Computed replacements on a four-stranded binder for a DsrE/DsrF-like protein

One phenylalanine stands out on the target surface considered here. It sits on a helix among small, polar and charged residues, and apart from a few histidines it is the only aromatic side chain in the site. The target is a bacterial DsrE/DsrF-like domain containing protein, and the binder is a minibinder of 64 residues. All structures and outcomes below are computed predictions, and nothing has been measured. Each trial makes one replacement in the best design so far, called the parent, and the variant becomes the new parent only if it is predicted to bind better.

Target sequence: MNKLFVLWKTDNLIDIEQMVIPYIHHSKKMGWWDEIEVMIWGASQKVVANNFSIKVDIEAMKHDGIKFNACKSCSDNLCVSNELSALGVDVVYTGEILTDRLQSDEYKVITF

Starting binder sequence: GYTFEVKPRKGKLLSEQEVKELIEDPNAEVFMLIEGNVLMIKIIYTDPETGEEFSWTVRIEFPQ

Predicted structure:
């Protein structure tokens, strides 16, 4: 089973629209990964909260089975927890999750 | 009336009529979200011969 864990930190809208979202979504649709989990970590959270076009991208990826979580400490400090939760992003404390995915032999980990 | 704005993510700029036709194409996937008076649409078209994907976001804003 091929599992990808994505730590998505970038707030660069060009990279998000041209590389991050297309790779994640296309690679899942093509079956190159059996599972993709995306952690929205840091500045990326503000881009998601403030850009309706990025919100619809996330909705499309969720429809195709991609899982999303977000760092609650970050989202509370940035005042975006409600916006992320409304998209069905799992807003949780993420330190143990990230550590598990980095230490696991079951996941490949990439940072954007 | 409403405003109609198309942003290509990959592909050529489409007219409003071309968007309406694309939404009905069996090779297109369509996703939507509504916030207030704004409808945001994402369209992903897969070329059935090459497998190449094209995509657009469409923003439709209705009068308040």
């Amino acid at each position: 089973m091929n599992k990808l864990f994505v730590l998505w930190k970038t707030d660069n809208l060009i990279d998000i629209e041209q590389m991050v979202i297309p790779y994640i979504h296309h690679s899942k649709k093509m079956g190159w990964w059996d599972e993709i989990e995306v952690m929205i970590w840091g500045a990326s959270q503000k881009v998601v909260a403030n850009n309706f076009s990025i919100k619809v991208d996330i909705e499309a990826m969720k429809h195709d089975g991609i899982k999303f979580n977000a760092c609650k400490s970050c989202s509370d400090n940035l005042c975006v927890s409600n916006e992320l939760s409304a998209l069905g992003v799992d807003v949780v404390y993420t330190g143990e999750i990230l550590t598990d995915r980095l230490q696991s032999d079951e996941y490949k980990v990439i940072t954007f | 009336g409403y405003t109609f704005e198309v942003k290509p993510r990959k592909g050529k700029l489409l007219s409003e009529q071309e968007v309406k036709e694309l939404i009905e194409d069996p090779n297109a996937e369509v996703f939507m979200l509504i916030e207030g008076n704004v409808l945001m649409i994402k369209i992903i078209y897969t070329d059935p011969e090459t497998g190449e994907e094209f995509s657009w976001t469409v923003r439709i804003e209705f009068p308040q």

The phenylalanine is Phe52 of the target. In the starting model, four binder strands lie against the target's helices. Binder residues Leu33, Glu35, Val38 and Met40 all touch Phe52, and Leu33 and Met40 also reach target Val56. Around this nonpolar centre lies a ring of charge. Binder Lys7 and Arg9 pair with target Glu17, Arg9 and Lys42 pair with target Asp57, Glu35 pairs with target Lys55, and Glu29 and Glu53 pair with target Lys29. Binder Phe31 sits towards one side, against target Ala60 and His63. The site therefore asks for nonpolar contact and charge pairing within a small area.

The first trial replaces a residue of the nonpolar centre, Met40His, on strand 3. Affinity of the binder for the target following Met40His, with the parent as reference, is predicted to decrease. In the parent, Met40 lies against target Phe52, Ser53 and Val56, whereas His40 keeps only Phe52. Nearby, Leu33 and Val38 lose their contact with Phe52, and Glu35 loses its salt bridge with target Lys55. A likely reason is that histidine is more polar than methionine and suits this nonpolar patch less well. The parent is unchanged.

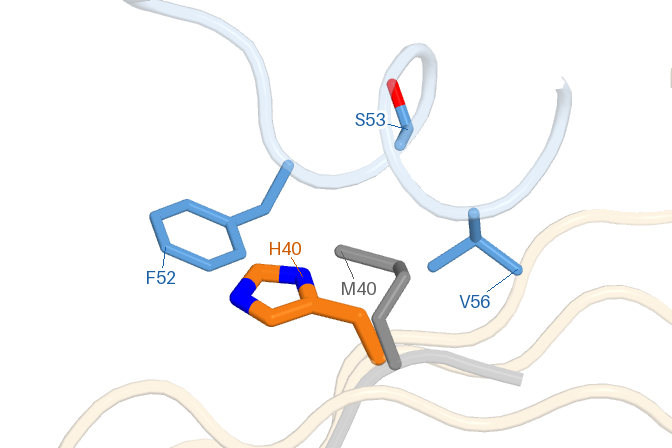
Close-up of Met40His, with the old side chain in gray, the new one in orange and target residues Phe52, Ser53 and Val56 in blue. Each close-up shows one of several predicted models, with close polar atoms joined by dashes; the discussion ignores those that don't recur across predictions.

The second trial is Arg9Gly, on strand 1. The situation with the Arg9Gly variant is simple: it is expected to bind the target far worse than the parent. Arg9 forms salt bridges with target Glu17 and Asp57, lies along Glu17, and hydrogen-bonds to target Gln18 through its own backbone. The model of the glycine variant does not settle on a reliable placement, so its contacts cannot be read. Glycine has no side chain with which to pair with the two acids, which probably accounts for much of the loss. Arg9 stays.

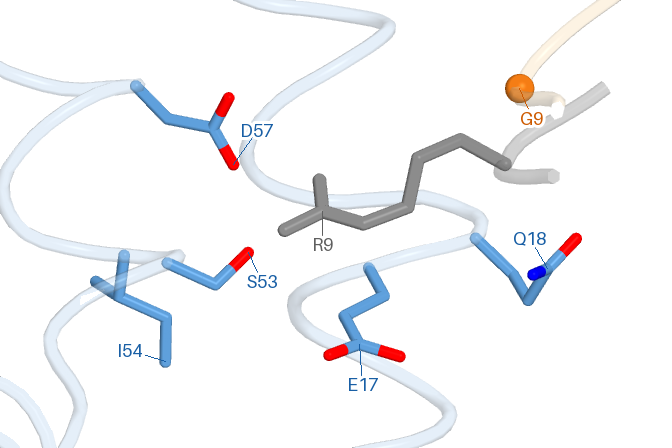
Close-up of Arg9Gly, with target residues Glu17, Gln18, Ser53, Ile54 and Asp57.

The third trial, Val38Leu, enlarges a nonpolar side chain on strand 3. The Val38Leu variant's predicted binding to the target underperforms the parent. Both valine and leucine rest against target Phe52, and no other change in contact appears. The contacts therefore do not explain the result. They show only that a somewhat larger nonpolar side chain brings no predicted gain here, and valine is retained.

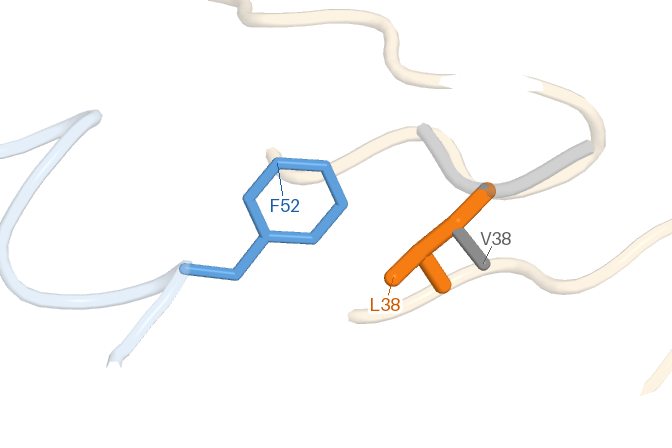
Close-up of Val38Leu, with target residue Phe52.

The fourth trial returns to position 40 with Met40Gln, a side chain of similar length but with a polar end. Predicted affinity for the target, measured against the parent, decreases by a large margin. Gln40 still touches Phe52, Ser53 and Val56 of the target, exactly the residues that Met40 touches. The list of neighbours is thus preserved while the predicted binding is not. The plausible difference is polarity, since an amide placed against phenylalanine and valine gives up water without an obvious partner in return. Methionine remains in the parent.

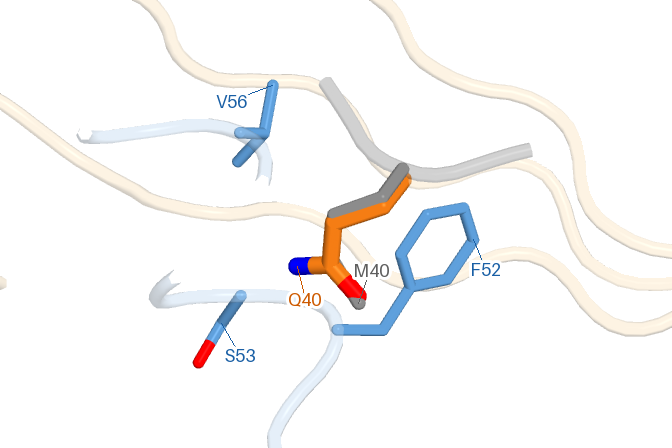
Close-up of Met40Gln, with target residues Phe52, Ser53 and Val56.

The fifth trial is Ile44Tyr, further along strand 3. The account of the Ile44Tyr variant runs as follows: it is predicted to bind the target far worse. Ile44 makes only slight contact with target His25 and Lys29. Tyr44 gains a good deal on paper, lying against His25 and Ala60 and hydrogen-bonding to Asp57. Binder Arg9 and Lys42 also gain contacts, with Glu17 and Ser53 respectively, while Lys7 loses its salt bridge with Glu17. The added contacts do not explain the poor outcome. Possibly the larger ring disturbs the surrounding arrangement, as the shifts at Arg9, Lys42 and Lys7 suggest. The parent keeps Ile44.

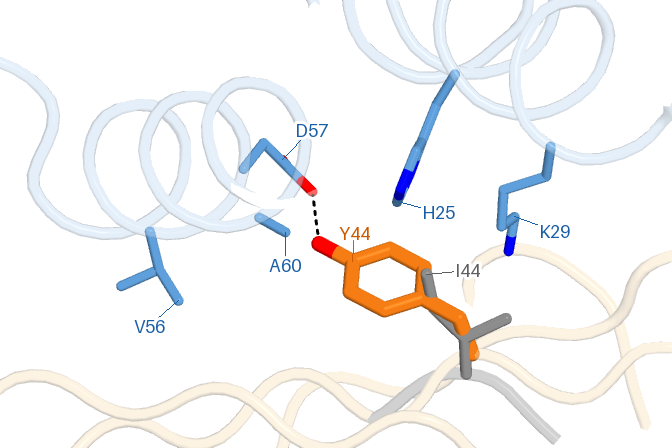
Close-up of Ile44Tyr, with target residues His25, Lys29, Val56, Asp57 and Ala60.

The sixth trial is Thr57Asn, on strand 4. The Thr57Asn variant's modelled binding to the target falls below that of the parent. Thr57 only grazes target Ser53, Val56 and Asp57, whereas Asn57 hydrogen-bonds to Ser53, both side chain and backbone, and to Asp57. Elsewhere, Arg9 gains a hydrogen bond to Ser53, Lys42 touches Ala60, and Glu53 moves its packing from target His26 to target Lys29. Here too the new hydrogen bonds sit beside a worse prediction, and the contacts offer no clear reason. One inference is that polar groups already satisfied by water gain little from being paired. Thr57 stays.

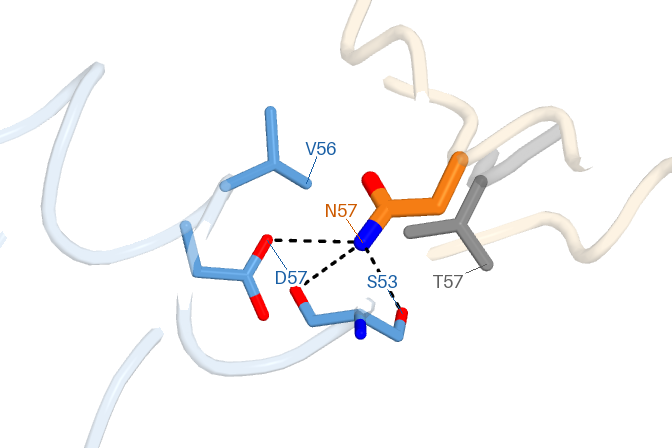
Close-up of Thr57Asn, with target residues Ser53, Val56 and Asp57.

The seventh trial is Met40Tyr, which places an aromatic ring at the nonpolar centre. With the parent as reference, the affinity computed after this replacement decreases strongly. Tyr40 touches Phe52 and Val56 of the target but no longer Ser53, and both Leu33 and Val38 of the binder lose their contact with Phe52. The bulky, rigid ring probably fits less easily than the slender methionine among these neighbours. Met40 is kept.

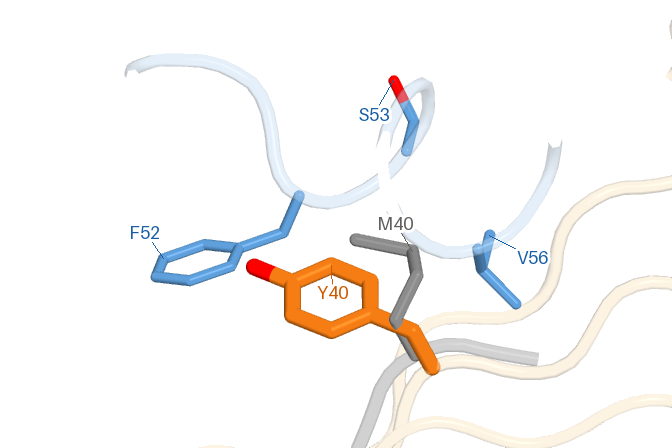
Close-up of Met40Tyr, with target residues Phe52, Ser53 and Val56.

The eighth trial, Phe31Glu, exchanges an aromatic side chain on strand 2 for an acidic one. As for the Phe31Glu variant, it is predicted to bind the target far worse than the parent. Phe31 lies against target Ala60 and His63. The model of the glutamate variant gives no dependable placement, so no new contacts can be cited. The replacement removes a nonpolar ring and brings a negative charge to a neighbourhood that includes target Asp64, and either change could be costly. Phe31 remains.

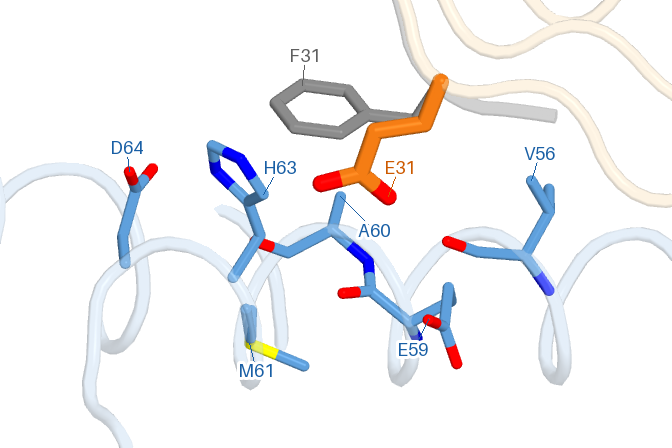
Close-up of Phe31Glu, with the variant laid onto the earlier design's pose and target residues Val56, Glu59, Ala60, Met61, His63 and Asp64.

The ninth trial is Phe31Tyr, which keeps the ring and adds a hydroxyl group. The Phe31Tyr variant's predicted binding to the target outperforms the parent. Tyr31 keeps the contacts with target Ala60 and His63, extends them to His25 and Asp64, and forms a hydrogen bond with Asp64. The gain plausibly comes from the hydroxyl, which gives the ring a polar partner at the edge of the site without giving up its packing. The variant becomes the new parent, and later trials carry Tyr31.

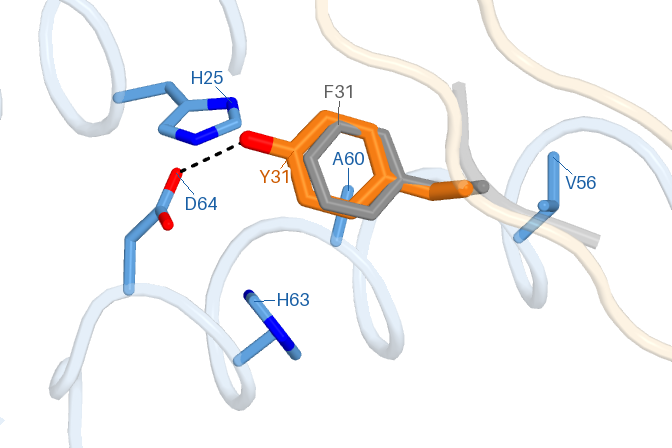
Close-up of Phe31Tyr, with target residues His25, Val56, Ala60, His63 and Asp64.

The tenth trial is Glu53Tyr, on strand 4. Affinity for the target is predicted to decrease relative to the new parent. Glu53 hydrogen-bonds to target His26, lies against it, and forms a salt bridge with target Lys29. Tyr53 instead touches Lys29 and Met30 and hydrogen-bonds to the backbone of Lys29. Arg9, Lys10 and Lys42 of the binder gain contacts with Pro22, His26 and Ala60 respectively, but Tyr31 loses His25 and Asp64, including its hydrogen bond. Loss of the negative charge opposite Lys29 is a reasonable explanation, though the disturbance at Tyr31 may contribute. Glu53 is retained.

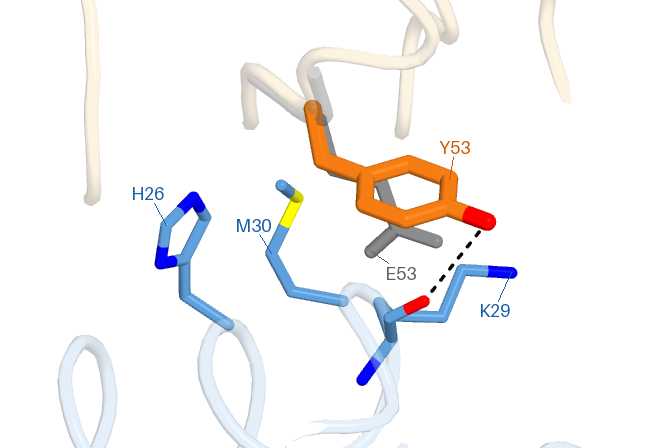
Close-up of Glu53Tyr, with the old binder laid onto the new pose and target residues His26, Lys29 and Met30.

The eleventh trial is Tyr31Arg, which places a positive charge near target Asp64. The finding for the Tyr31Arg variant is that it is expected to bind the target far worse. Tyr31 touches His25, Ala60, His63 and Asp64 and hydrogen-bonds to Asp64, while the arginine model yields no trustworthy placement. Charge attraction to Asp64 alone would favour arginine, so the loss of the aromatic ring among the histidines and Ala60 is the likelier cause. Tyr31 stays in the parent.

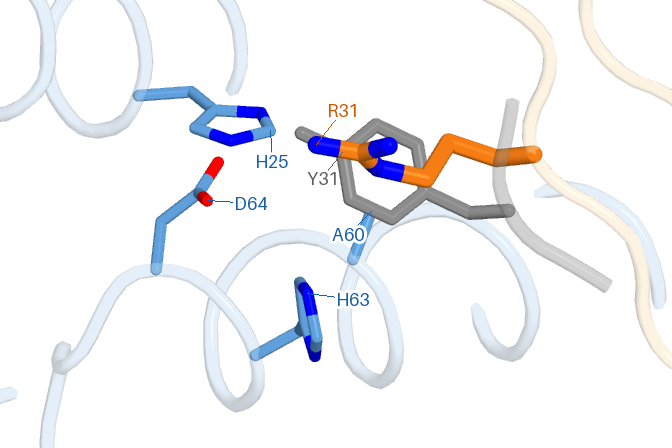
Close-up of Tyr31Arg, with target residues His25, Ala60, His63 and Asp64.

The twelfth trial is Lys7Arg, on strand 1, an exchange of one positive side chain for another. The Lys7Arg variant's predicted binding to the target parallels that of the parent. Lys7 forms a salt bridge with target Glu17, whereas Arg7 holds no lasting contact with the target. That the loss of this pairing costs nothing suggests that the salt bridge itself matters little, and the positive charge is what both residues share. With no improvement, the parent keeps Lys7.

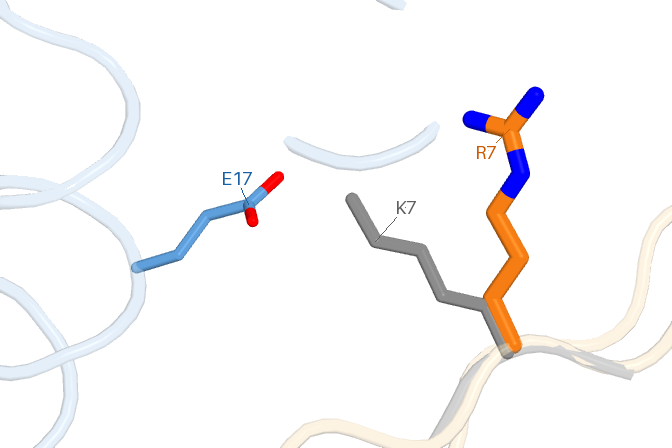
Close-up of Lys7Arg, with target residue Glu17.

The thirteenth trial, Lys7Leu, removes the charge at the same position. Measured against the parent, affinity is predicted to decrease by a wide margin. Leu7, like Arg7, makes no lasting contact with the target, so contacts alone do not separate the two variants. Charge does: arginine keeps it and leucine lacks it, and a positive group facing acidic Glu17 may help even without a fixed pairing. Lys7 remains.

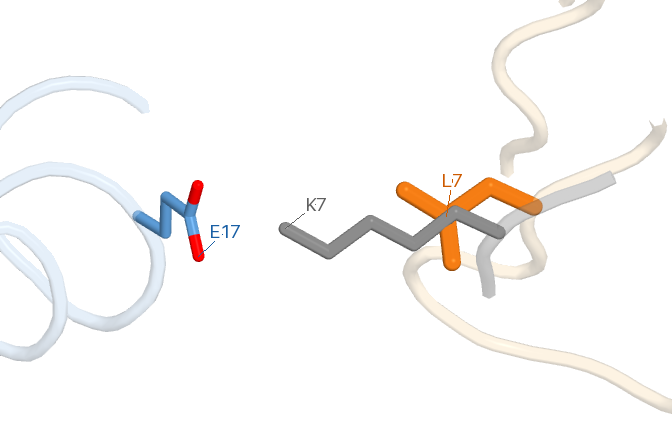
Close-up of Lys7Leu, with target residue Glu17.

The fourteenth trial is Glu29Trp, on strand 2. In short, the Glu29Trp variant is predicted to bind the target far worse than the parent. Binder Glu29 forms a salt bridge with target Lys29, although it also lies near the like charge of target Asp64. Trp29 only just meets Lys29. The large ring thus gains almost no surface while the charge pairing disappears, which is the probable reason. Glu29 is kept.

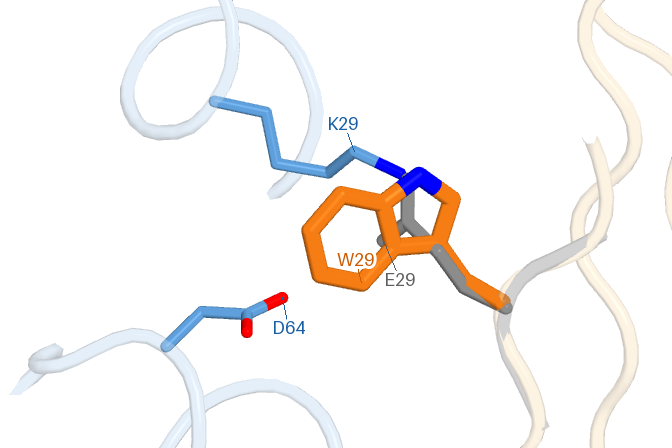
Close-up of Glu29Trp, with target residues Lys29 and Asp64.

The fifteenth trial is Met40Thr, a shorter and more polar side chain at the centre. The Met40Thr variant's modelled binding to the target underperforms the parent by a large margin. Thr40 still touches Phe52 and Val56 but not Ser53, and Leu33 loses its contact with Phe52. Binder Thr57 gains a contact with Ser53, which evidently does not compensate. Threonine offers less nonpolar surface than methionine, and this is the simplest explanation. Met40 stays.

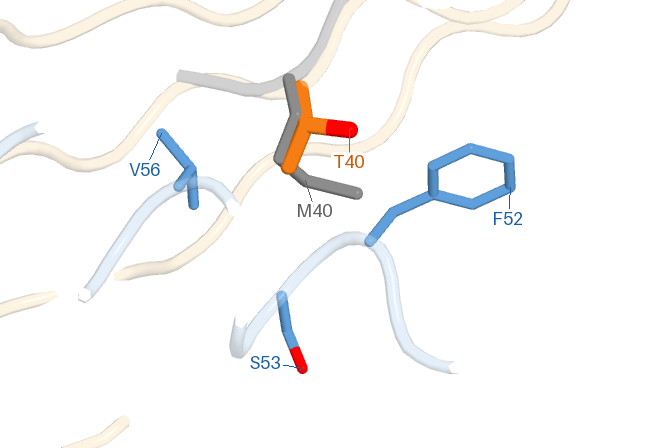
Close-up of Met40Thr, with target residues Phe52, Ser53 and Val56.

The sixteenth trial is Val38Arg, a long charged side chain in place of a small nonpolar one. Affinity of the binder for the target following Val38Arg, with the parent as reference, is predicted to increase. Like Val38, Arg38 rests against target Phe52, and no other change in contact is seen, so the contacts do not fully explain the gain. Arginine can lay its flat, positively charged end against an aromatic ring, something neither valine nor leucine can do, and this may be the source. The variant becomes the parent, now with Tyr31 and Arg38.

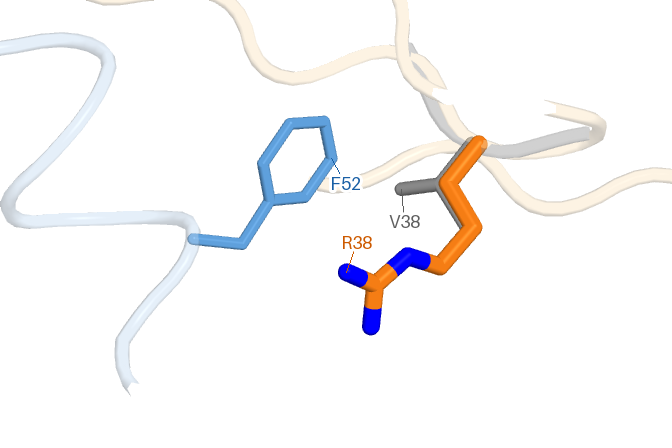
Close-up of Val38Arg, with target residue Phe52.

The seventeenth trial is Arg9Lys, which preserves the positive charge on strand 1. For the Arg9Lys variant the outcome is as follows: it is predicted to bind the target far worse. In the present parent, Arg9 lies along target Glu17 and forms a salt bridge with target Asp57. Lys9 forms a salt bridge with Glu17 and a hydrogen bond to Ser53, but the pairing with Asp57 is gone. Charge alone therefore seems insufficient at this position, and the larger, flatter end group of arginine probably serves it better. Arg9 is retained.

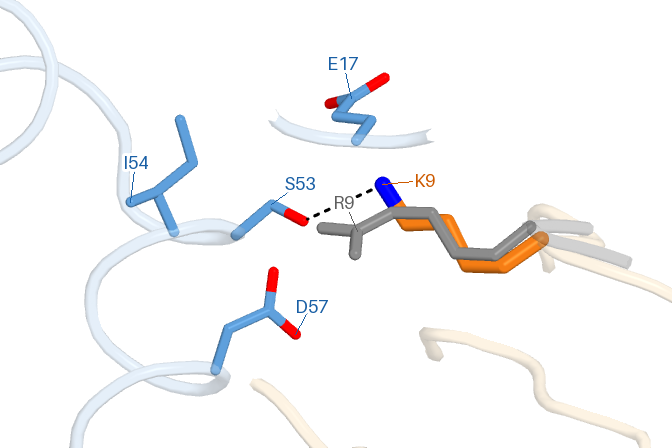
Close-up of Arg9Lys, with target residues Glu17, Ser53, Ile54 and Asp57.

The eighteenth trial is Leu33Arg, on strand 2. The Leu33Arg variant's predicted binding to the target falls far short of the parent. Leu33 lies against target Phe52, Lys55 and Val56, and the arginine model again gives no placement from which contacts can be read. A positive charge set among nonpolar residues and close to target Lys55 is a likely cause. Leu33 stays.

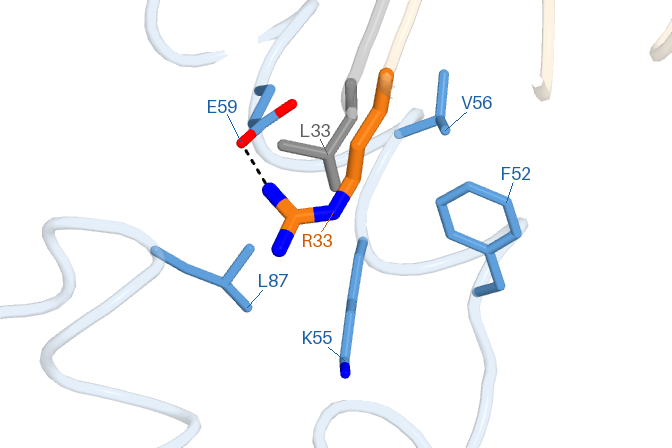
Close-up of Leu33Arg, with target residues Phe52, Lys55, Val56, Glu59 and Leu87.

The nineteenth trial is Arg9Phe, which exchanges the charge at position 9 for an aromatic ring. Relative to the parent, affinity is predicted to decrease strongly. Phe9 moves to target Gln18 and Pro22 and gives up both Glu17 and the salt bridge with Asp57. Tyr31 also loses His25 and Asp64, and Lys42 loses Val56. An uncharged ring cannot answer the acidic residues here, which plausibly explains the result. The parent is unchanged.

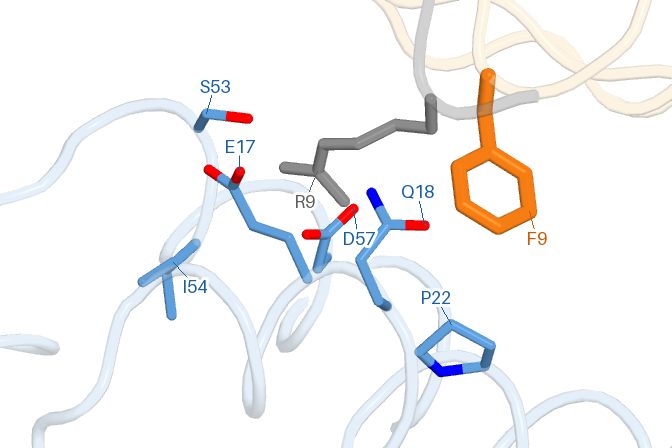
Close-up of Arg9Phe, with target residues Glu17, Gln18, Pro22, Ser53, Ile54 and Asp57.

The overall best design is therefore the starting binder with two replacements, Phe31Tyr and Val38Arg. It is predicted to bind better than the starting design, and its modelled interface is a confident one.

Final binder sequence: GYTFEVKPRKGKLLSEQEVKELIEDPNAEVYMLIEGNRLMIKIIYTDPETGEEFSWTVRIEFPQ

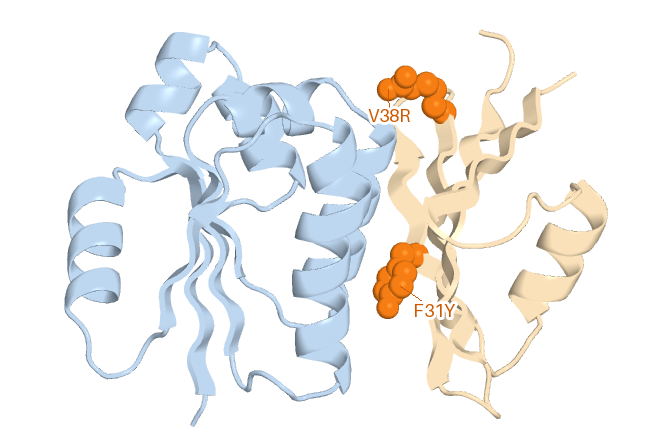
The whole final complex, with the target in pale blue, the binder in pale orange and the side chains that differ from the start as orange spheres.

Taken together, the predictions favor a binder that meets target Phe52 and Val56 with nonpolar side chains and surrounds them with matched charge. At position 40 they favor methionine: histidine, glutamine, tyrosine and threonine all fare worse, even where the contacts survive. At position 33 they favor leucine over arginine. Position 38, which also touches Phe52, behaves differently, since arginine is favored over valine while leucine is not. Leucine was tried before Tyr31 was in place, however, so the comparison is not perfectly matched.

At position 31, beside target His25, Ala60, His63 and Asp64, the predictions favor an aromatic ring, and best of all one with a hydroxyl group. Neither a negative nor a positive chain replaces it. At position 9, facing target Glu17 and Asp57, they favor arginine specifically, as lysine, glycine and phenylalanine all lose heavily. Position 7 appears to need only a positive charge. Opposite target Lys29, glutamate is favored at positions 29 and 53 over the one aromatic residue tried at each.

What the predictions advise against is polar or bulky substitution at the nonpolar centre, loss of charge at the rim, and trust in contact counts alone. The replacements at Ile44 and Thr57 both add hydrogen bonds and are both predicted to bind worse, although a single trial at each position leaves the cause open.